Minibinder variants against a lactose/cellobiose PTS transporter subunit IIB

The target was subunit IIB of a lactose/cellobiose PTS transporter from Lactobacillales: METPAITHQTTKDPESIPTPSLVTDKEINVLVLCAGAGTSAMLANAITEGAEAYHQPIHAQAGAYGSHYDIMQDYDMVVLAPQVNSYYEDIKADTDRLGIKLIATEGAEYIGLTRNPKAAIDFVLAQF

The starting point was a 64-residue minibinder: NFFFNFDDNSPESIALVQLAISLYAPYDDLSDEEIFRRVRNEYGDVMSEDEFELFRRRWREYRQ

Folding the sequences together gives this model.
């Protein structure tokens, strides 16, 4: 029968439990697709930095729409920069066929993720 | 090749501004002022004032 003395105690906070790690014997690879503006490398770097901070076996790489057809099968997740959202249905047909997760982003959301490694890795983890 | 920038046009800031330009490029019918209003409204929480000023300068160059 313990009642915390702290004022804003809610009944629980699921995100206060230890962050679950991916229990896998291989790395999880994320492809960030863009149309060449350079921000996909920024998000890929933020995801990788966040994964290192959380000790997750997650790596991200940037790629361009069009060239992704040659490499997409090597990834577990594809994150779309907002610039390429107009190609979402085309890409989804391929990712569904290959069993790859596809996540689109919106402009302000995407920019925020590129600037915050913790938010970036949280975003990726939320998709599993 | 740019105006003097007092506090930074970091590669990160330049890339983010270029993304914003690419997202608004299709809106050929909007005035510069309406574009600036929309960018400030949508991105005000994720772009600094310096980045917004960079956006304005680059946008005007883009539309020349």
């Amino acid at each position: 029968m313990e009642t915390p003395a702290i004022t804003h105690q809610t009944t629980k906070d699921p995100e206060s439990i230890p962050t679950p790690s991916l229990v896998t014997d291989k790395e999880i690879n994320v492809l960030v697709l863009c149309a060449g503006a350079g921000t996909s490398a920024m998000l890929a770097n933020a995801i990788t930095e966040g994964a290192e901070a959380y000790h997750q076996p997650i790596h991200a790489q940037a790629g361009a729409y069009g060239s992704h057809y040659d490499i997409m099968q090597d990834y577990d997740m594809v994150v779309l920069a907002p610039q390429v959202n107009s190609y979402y249905e085309d890409i989804k047909a391929d990712t569904d066929r290959l069993g790859i997760k596809l996540i689109a982003t919106e402009g302000a959301e995407y920019i925020g993720l590129t600037r915050n490694p913790k938010a970036a890795i949280d975003f990726v983890l939320a998709q599993f | 090749n740019f105006f003097f920038n007092f506090d930074d046009n970091s590669p990160e800031s330049i890339a983010l501004v270029q993304l914003a330009i690419s997202l608004y490029a299709p809106y050929d019918d909007l005035s510069d002022e309406e574009i600036f209003r929309r960018v400030r409204n949508e991105y005000g929480d994720v772009m600094s004032e310096d980045e917004f000023e960079l956006f304005r300068r680059r946008w005007r160059e883009y539309r020349q």

The site was a largely helical surface, with the target's hydrophobic Met42, Tyr110 and Ile111 flanked by Pro82, Gln83 and the positively charged Arg115. The binder's first helix rested on it through Glu12, Leu16, Leu19 and Leu23, joined by Tyr43 from the second helix, Val46 from the following loop and Glu51 from the third helix. Nothing here was measured; every structure and outcome is a prediction. Each design was made from the best one so far, the incumbent.

1. Leu16Ile, set against the starting sequence, was predicted to bind far better and became the incumbent. In the first helix, isoleucine touched the same target residues as leucine had: Met42, Ile111 and Arg115. The binder's neighbouring Ala15 also gained a contact with target Gly38. Isoleucine branches closer to the backbone, and that shape may have seated the helix more snugly.

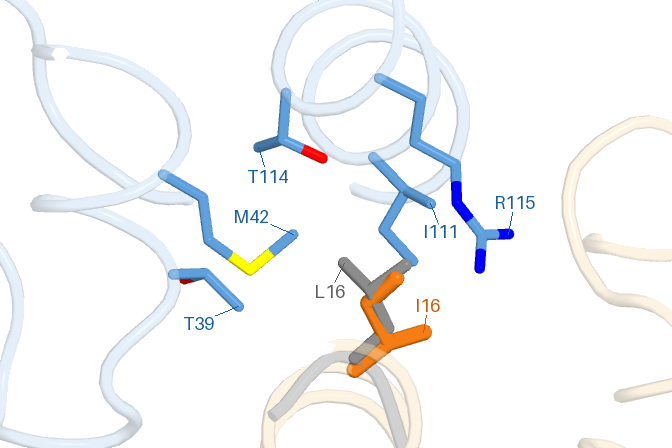
Leu16Ile near target Met42, Ile111 and Arg115, with the old side chain gray, the new one orange and target residues blue. In every panel, a dashed line is a polar contact in that particular model; the text goes by what most predictions agree on, which may be fewer bonds.

2. The Asp8Ala variant brought no predicted gain or loss, and the incumbent stayed. Neither side chain at this loop position made lasting contact with the target, which probably explains why the charge was dispensable.

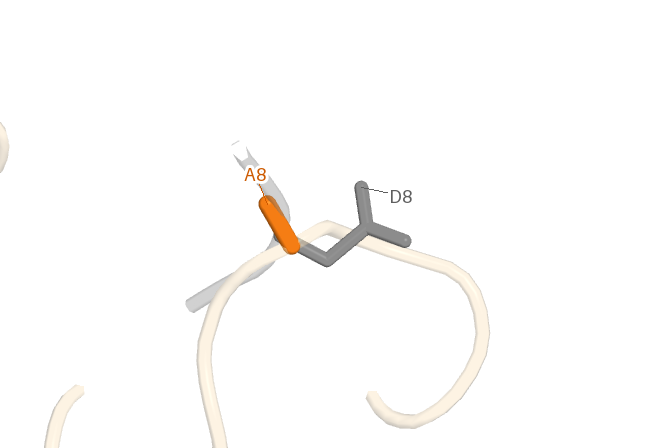
Asp8Ala, with no target residue near enough to draw.

3. The Ile16Lys variant of the binder lost much of its predicted affinity. Isoleucine had nestled against target Met42, Ile111 and Arg115, whereas the lysine variant could not be placed reliably. A positive charge was probably unwelcome among hydrophobic side chains and next to an arginine.

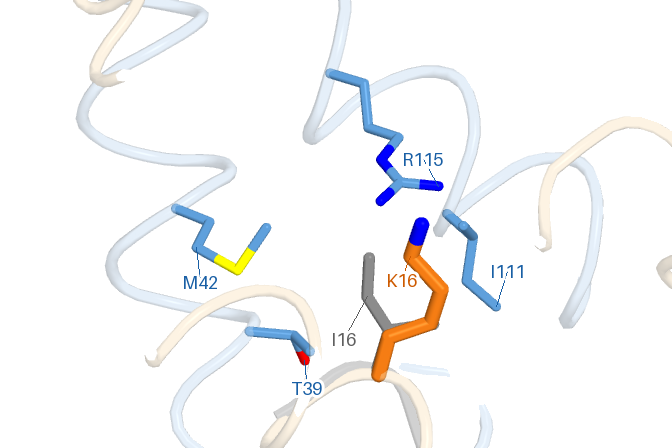
Ile16Lys laid onto the incumbent's pose, near target Met42, Ile111 and Arg115.

4. Predicted affinity after Tyr43Gln/Glu51Lys stood far below the incumbent's, with no dependable binding arrangement. The binder gave up an aromatic ring that had covered target Gly107, Ala108 and Ile111, and reversed the charge that had formed a salt bridge with target Arg115. Either mutation could have done the damage.

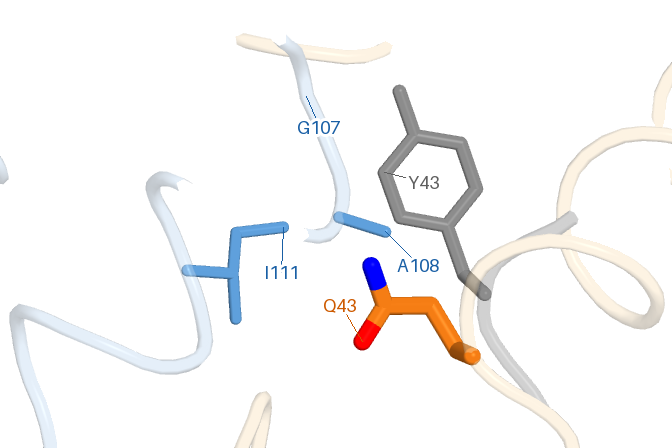
Tyr43Gln laid onto the incumbent's pose, beside target Gly107, Ala108 and Ile111.

5. The Leu19Phe/Glu51Lys variant's engagement with the target was predicted to fade sharply. The binder's Leu19 had sat among target Thr39, Gln83, Tyr110 and Ile111, while its Glu51 had paired with target Arg115. The new complex was too uncertain to read, so the larger ring's effect could not be separated from that of the charge reversal.

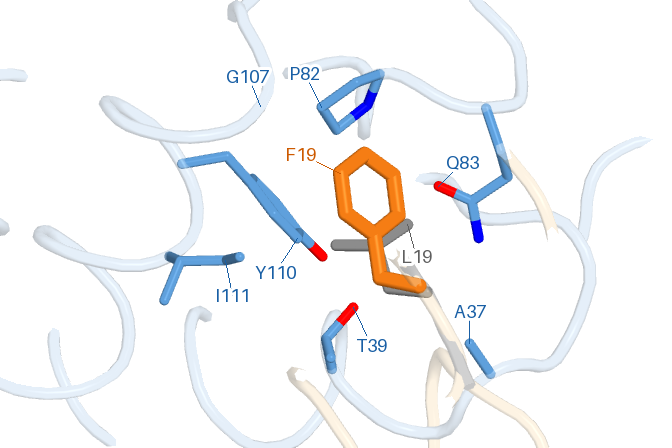
Leu19Phe laid onto the incumbent's pose, among target Thr39, Gln83, Tyr110 and Ile111.

6. The Phe4Leu variant showed essentially unchanged binding in the prediction and was not kept. In this incumbent, position 4 of the binder's N-terminal loop had no stable hold on the target, and leucine did not supply one.

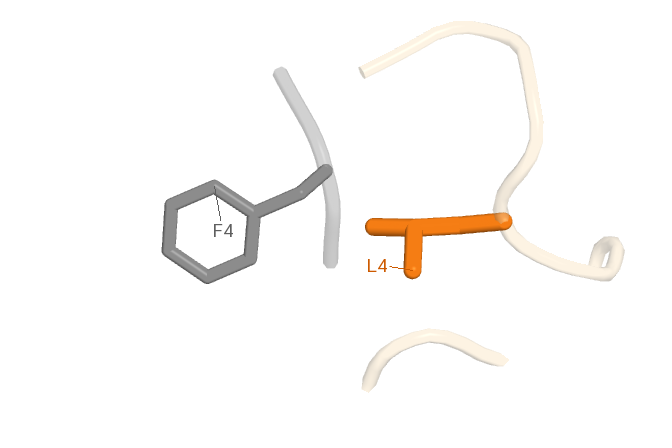
Phe4Leu, with the old binder laid onto the new pose and no target residue in range.

7. Val46Lys was predicted to bind far worse than the incumbent. This loop residue kept its backbone hydrogen bond to target Arg115 and its contact with target Ala108, but no longer touched target Ile111. A compact hydrophobic side chain seemed to suit that patch much better than a long, charged one.

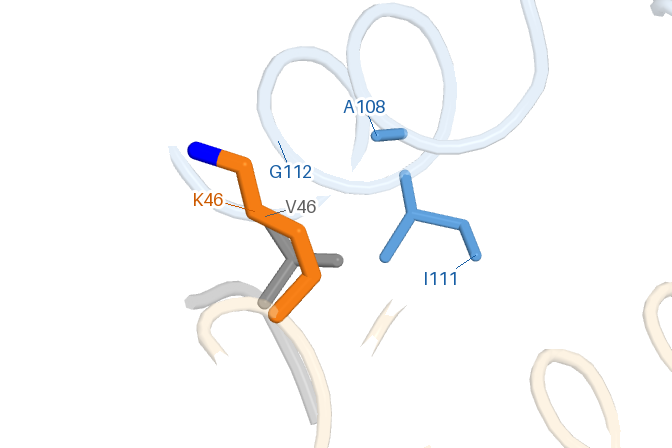
Val46Lys beside target Ala108, Ile111 and Gly112.

8. The Glu42Val/Glu51Arg variant was dropped, with far weaker predicted binding and no trustworthy placement. The binder's Glu42, in the second helix, had only grazed target Ala108, whereas its Glu51 had held the salt bridge. Putting an arginine opposite target Arg115 was the likelier cause, though the pairing left that unproven.

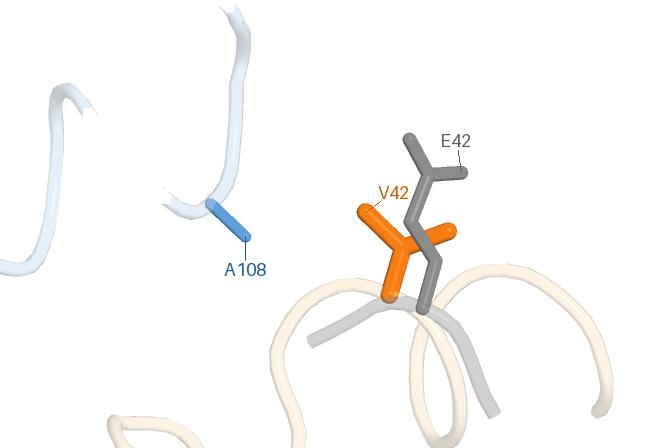
Glu42Val laid onto the incumbent's pose, near target Ala108.

9. The Met47Asp variant of the binder suffered a large loss of predicted affinity and found no convincing position on the target. The loop methionine had only brushed target Arg115, so the contacts did not explain the result. It may have helped to shape the loop carrying the binder's Val46.

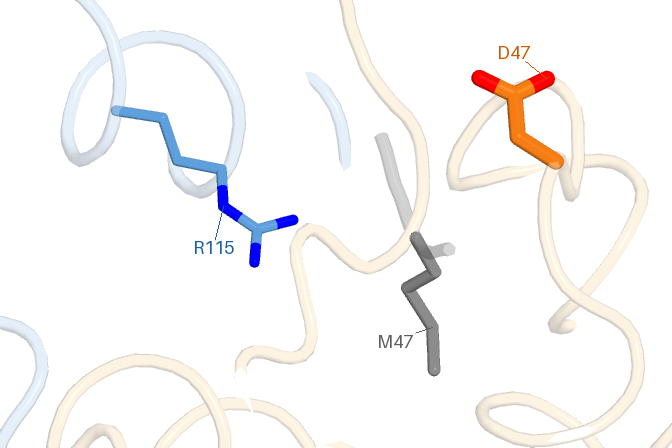
Met47Asp laid onto the incumbent's pose, near target Arg115.

10. Computed affinity after Glu51Gln fell far below the incumbent's, and the binding arrangement became uncertain. Glutamine is about the size of glutamate and can form hydrogen bonds, but lacks the charge for a salt bridge with target Arg115. This single mutation suggested that the charge itself mattered, and that losing it could have been enough to sink designs 4, 5 and 8.

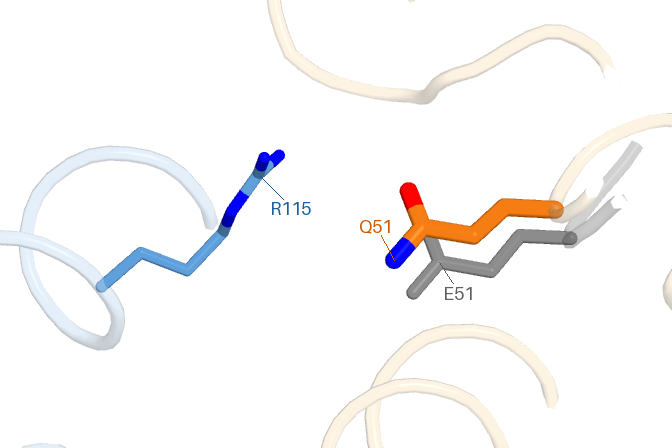
Glu51Gln beside target Arg115.

11. The Ala20Val variant's engagement with the target was predicted to strengthen, making it the new incumbent. Alanine at this first-helix position had made no consistent contact, while valine just reached target Ile111. The added hydrophobic bulk may have filled a little space at the edge of the interface, though so light a touch was thin evidence.

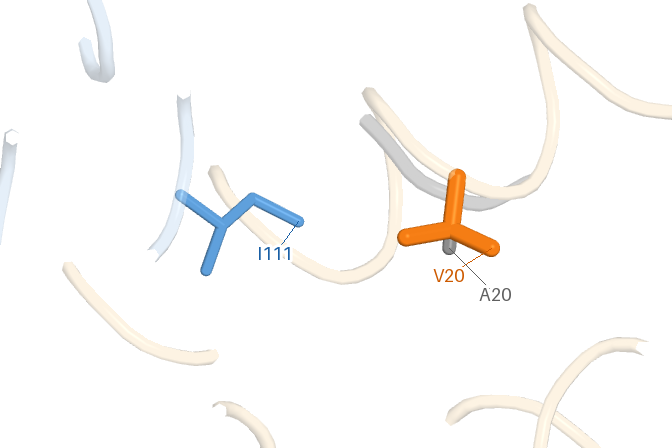
Ala20Val beside target Ile111.

12. The Tyr43Trp variant showed much poorer predicted binding. Tryptophan still lay against target Gly107 and Ile111 but lost tyrosine's contact with target Ala108, and the binder's Ile16 parted from target Arg115. The larger double ring probably fitted this stretch of helix less well, despite being aromatic too.

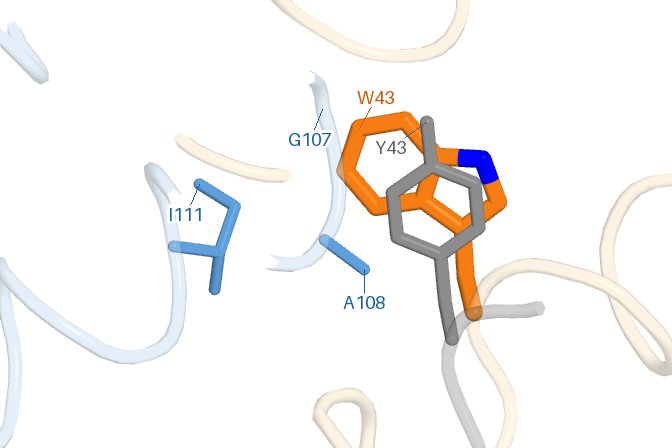
Tyr43Trp beside target Gly107, Ala108 and Ile111.

13. Asp7Pro/Phe52Ile was predicted to bind better than the incumbent and replaced it. Neither binder position, one in the N-terminal loop and one in the third helix, held a steady contact before or after. The binder shifted, however: its Ile16 left target Arg115, while its Phe4 settled against target Arg115 and Pro117 and formed a backbone-to-backbone hydrogen bond with that arginine. Proline restricts the backbone and may have organized the loop, but neither mutation was tried alone.

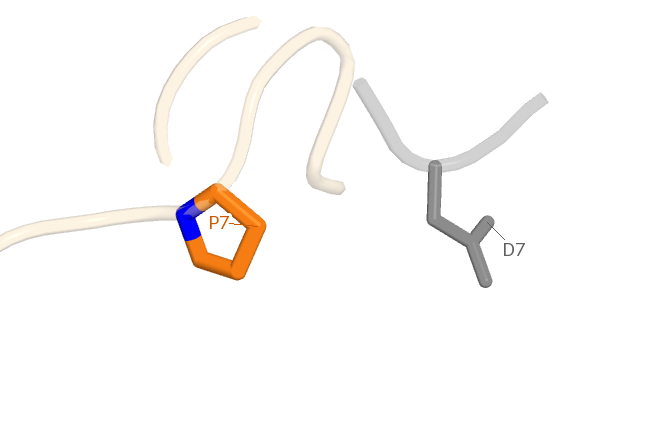
Asp7Pro, with the old binder laid onto the new pose and no target residue close enough to draw.

14. The Phe4Ala/Glu42Gln variant was set aside, with weaker predicted binding. Alanine kept none of phenylalanine's interactions with target Arg115 and Pro117, while glutamine skimmed target Ala108 just as glutamate had. The binder's Phe6 also lost target Met42 and Arg115, and its Val46 lost target Gly112, although its Ile16 regained the arginine. The missing ring was the likelier cause: unlike in design 6, position 4 now had contacts to lose.

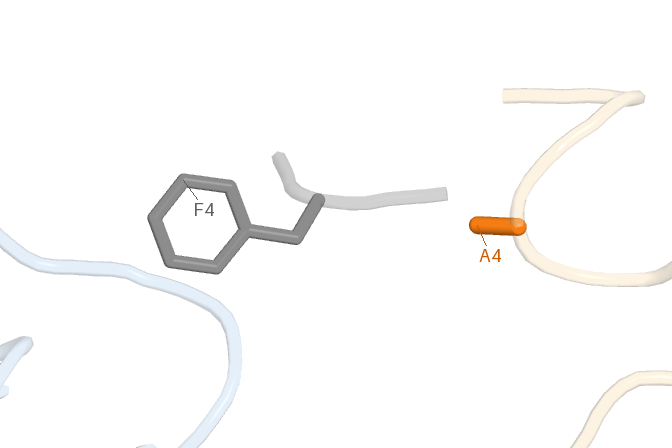
Phe4Ala, with the old binder laid onto the new pose and no target residue nearby.

15. The Ser22Leu/Glu42Trp variant of the binder lost a great deal of modelled affinity. The pose moved, with position 22 trading a faint contact with target Gln83 for one with target Ala37. Tryptophan left the vicinity of target Ala108 for Thr3, Pro4 and Ala5 near the target's N-terminus. The binder's Ile16 regained target Arg115, but its Phe4 lost both its hydrogen bond and its packing. The new contacts apparently did not make up for the disturbance.

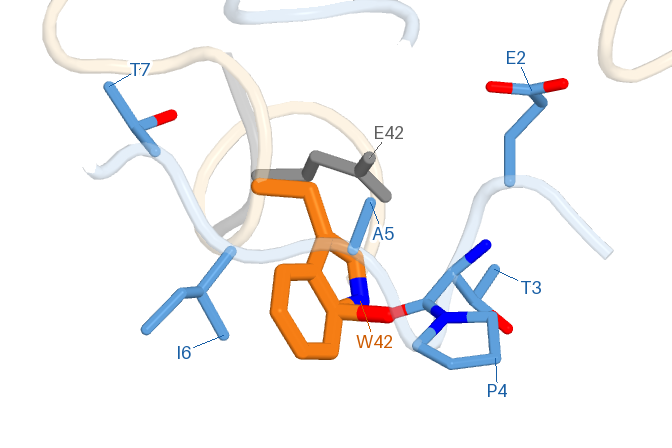
Glu42Trp near target Thr3, Pro4 and Ala5, with the old binder laid onto the new pose.

16. Expected affinity after Leu19Phe alone stood below the incumbent's. The ring kept all of leucine's partners and added target Pro82 and Gly107, but the binder's Leu23 lost its own contact with that proline. Phenylalanine may have crowded a space that leucine already filled well, a reminder that touching more residues need not mean a better fit.

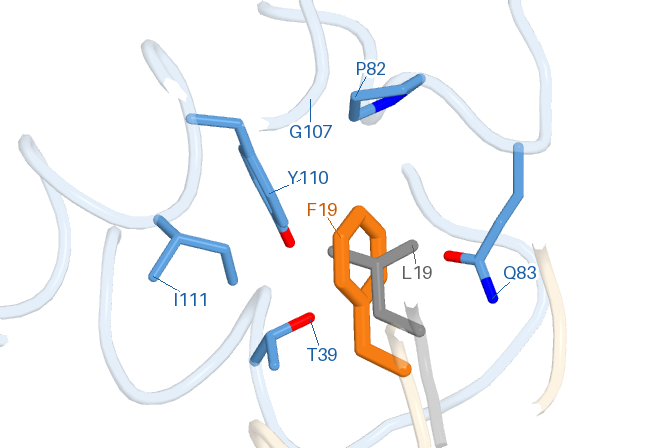
Leu19Phe among target Thr39, Pro82, Gln83, Gly107, Tyr110 and Ile111.

17. The Ile16Tyr/Leu19Gln variant's engagement with the target was predicted to weaken. Tyrosine kept isoleucine's partners, reached target Thr39 and Arg115, and hydrogen-bonded to target Thr114. Glutamine hydrogen-bonded to target Thr39 but let go of target Ile111. The binder's Met47 picked up that isoleucine, while its Phe4 and Phe6 both lost packing. Polar groups must shed water to enter an interface, and the new bonds may not have repaid that cost and the lost hydrophobic contact.

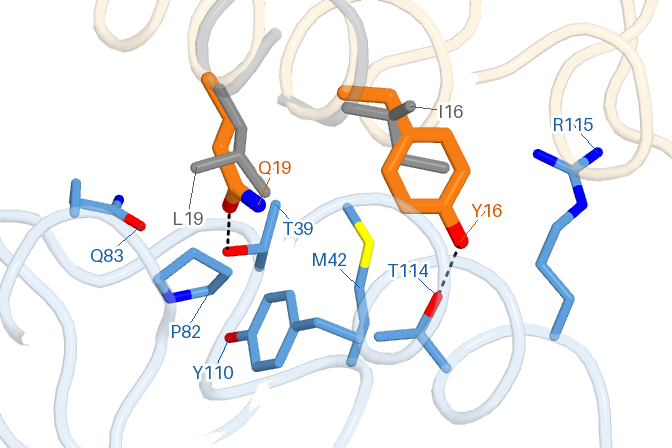
Ile16Tyr/Leu19Gln among target Thr39, Met42, Gln83, Tyr110, Thr114 and Arg115.

18. The Leu19Ile variant showed poorer computed binding. Isoleucine retained target Thr39, Gln83 and Tyr110 but missed target Ile111. The swap that had helped at binder position 16 hurt here, probably because leucine's branch, farther from the backbone, was better placed to reach that residue.

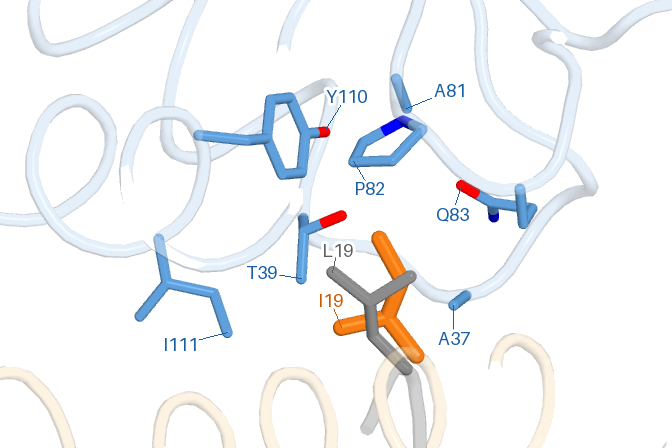
Leu19Ile among target Thr39, Gln83, Tyr110 and Ile111.

19. Glu12Lys was predicted to bind worse than the incumbent. Both side chains rested on target Met42, but with lysine the binder's Phe4 lost its hold on target Arg115 and Pro117. The local contact offered no explanation; the reversed charge may have unsettled the N-terminal loop indirectly.

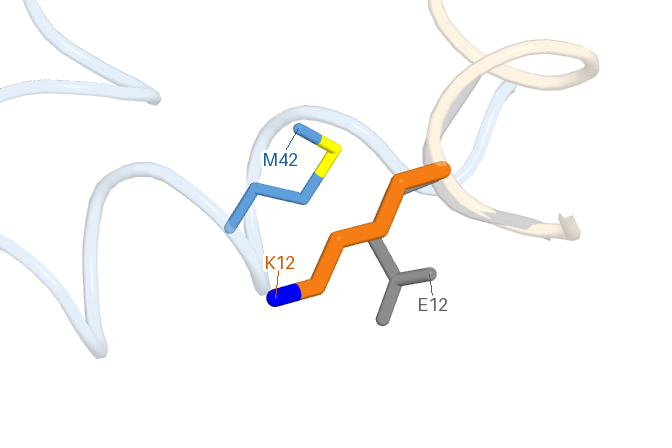
Glu12Lys beside target Met42.

The best overall was design 13, which carried Asp7Pro/Leu16Ile/Ala20Val/Phe52Ile. It had a confidently modelled interface and was predicted to bind far better than the start.

Its sequence was: NFFFNFPDNSPESIAIVQLVISLYAPYDDLSDEEIFRRVRNEYGDVMSEDEIELFRRRWREYRQ

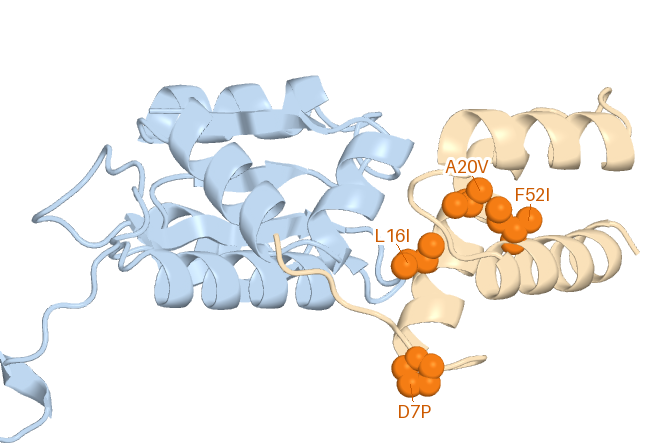
The final complex, with the target pale blue, the binder pale orange and the side chains that differ from the start as orange spheres.

The predictions favored closely fitted hydrophobic side chains around target Ile111. On the binder, that meant isoleucine at 16, leucine at 19, valine at 20 and 46, and tyrosine at 43, with Leu23 covering target Pro82 and Gln83. They also favored surrounding target Arg115 with a negative charge from the binder's Glu51, backbone hydrogen bonds from its Val46 and Phe4, and packing from its N-terminal phenylalanines. The binder's Glu12 and Met47 were best left in place, and its Pro7 and Ile52 helped as a pair without holding the target themselves.

The predictions argued against neutralizing or reversing the charge at binder position 51, putting lysine at 12, 16 or 46 or aspartate at 47, and enlarging 19 to phenylalanine or 43 to tryptophan. Extra contacts or hydrogen bonds did not pay when they came at the expense of the N-terminal loop's grip on target Arg115 and Pro117.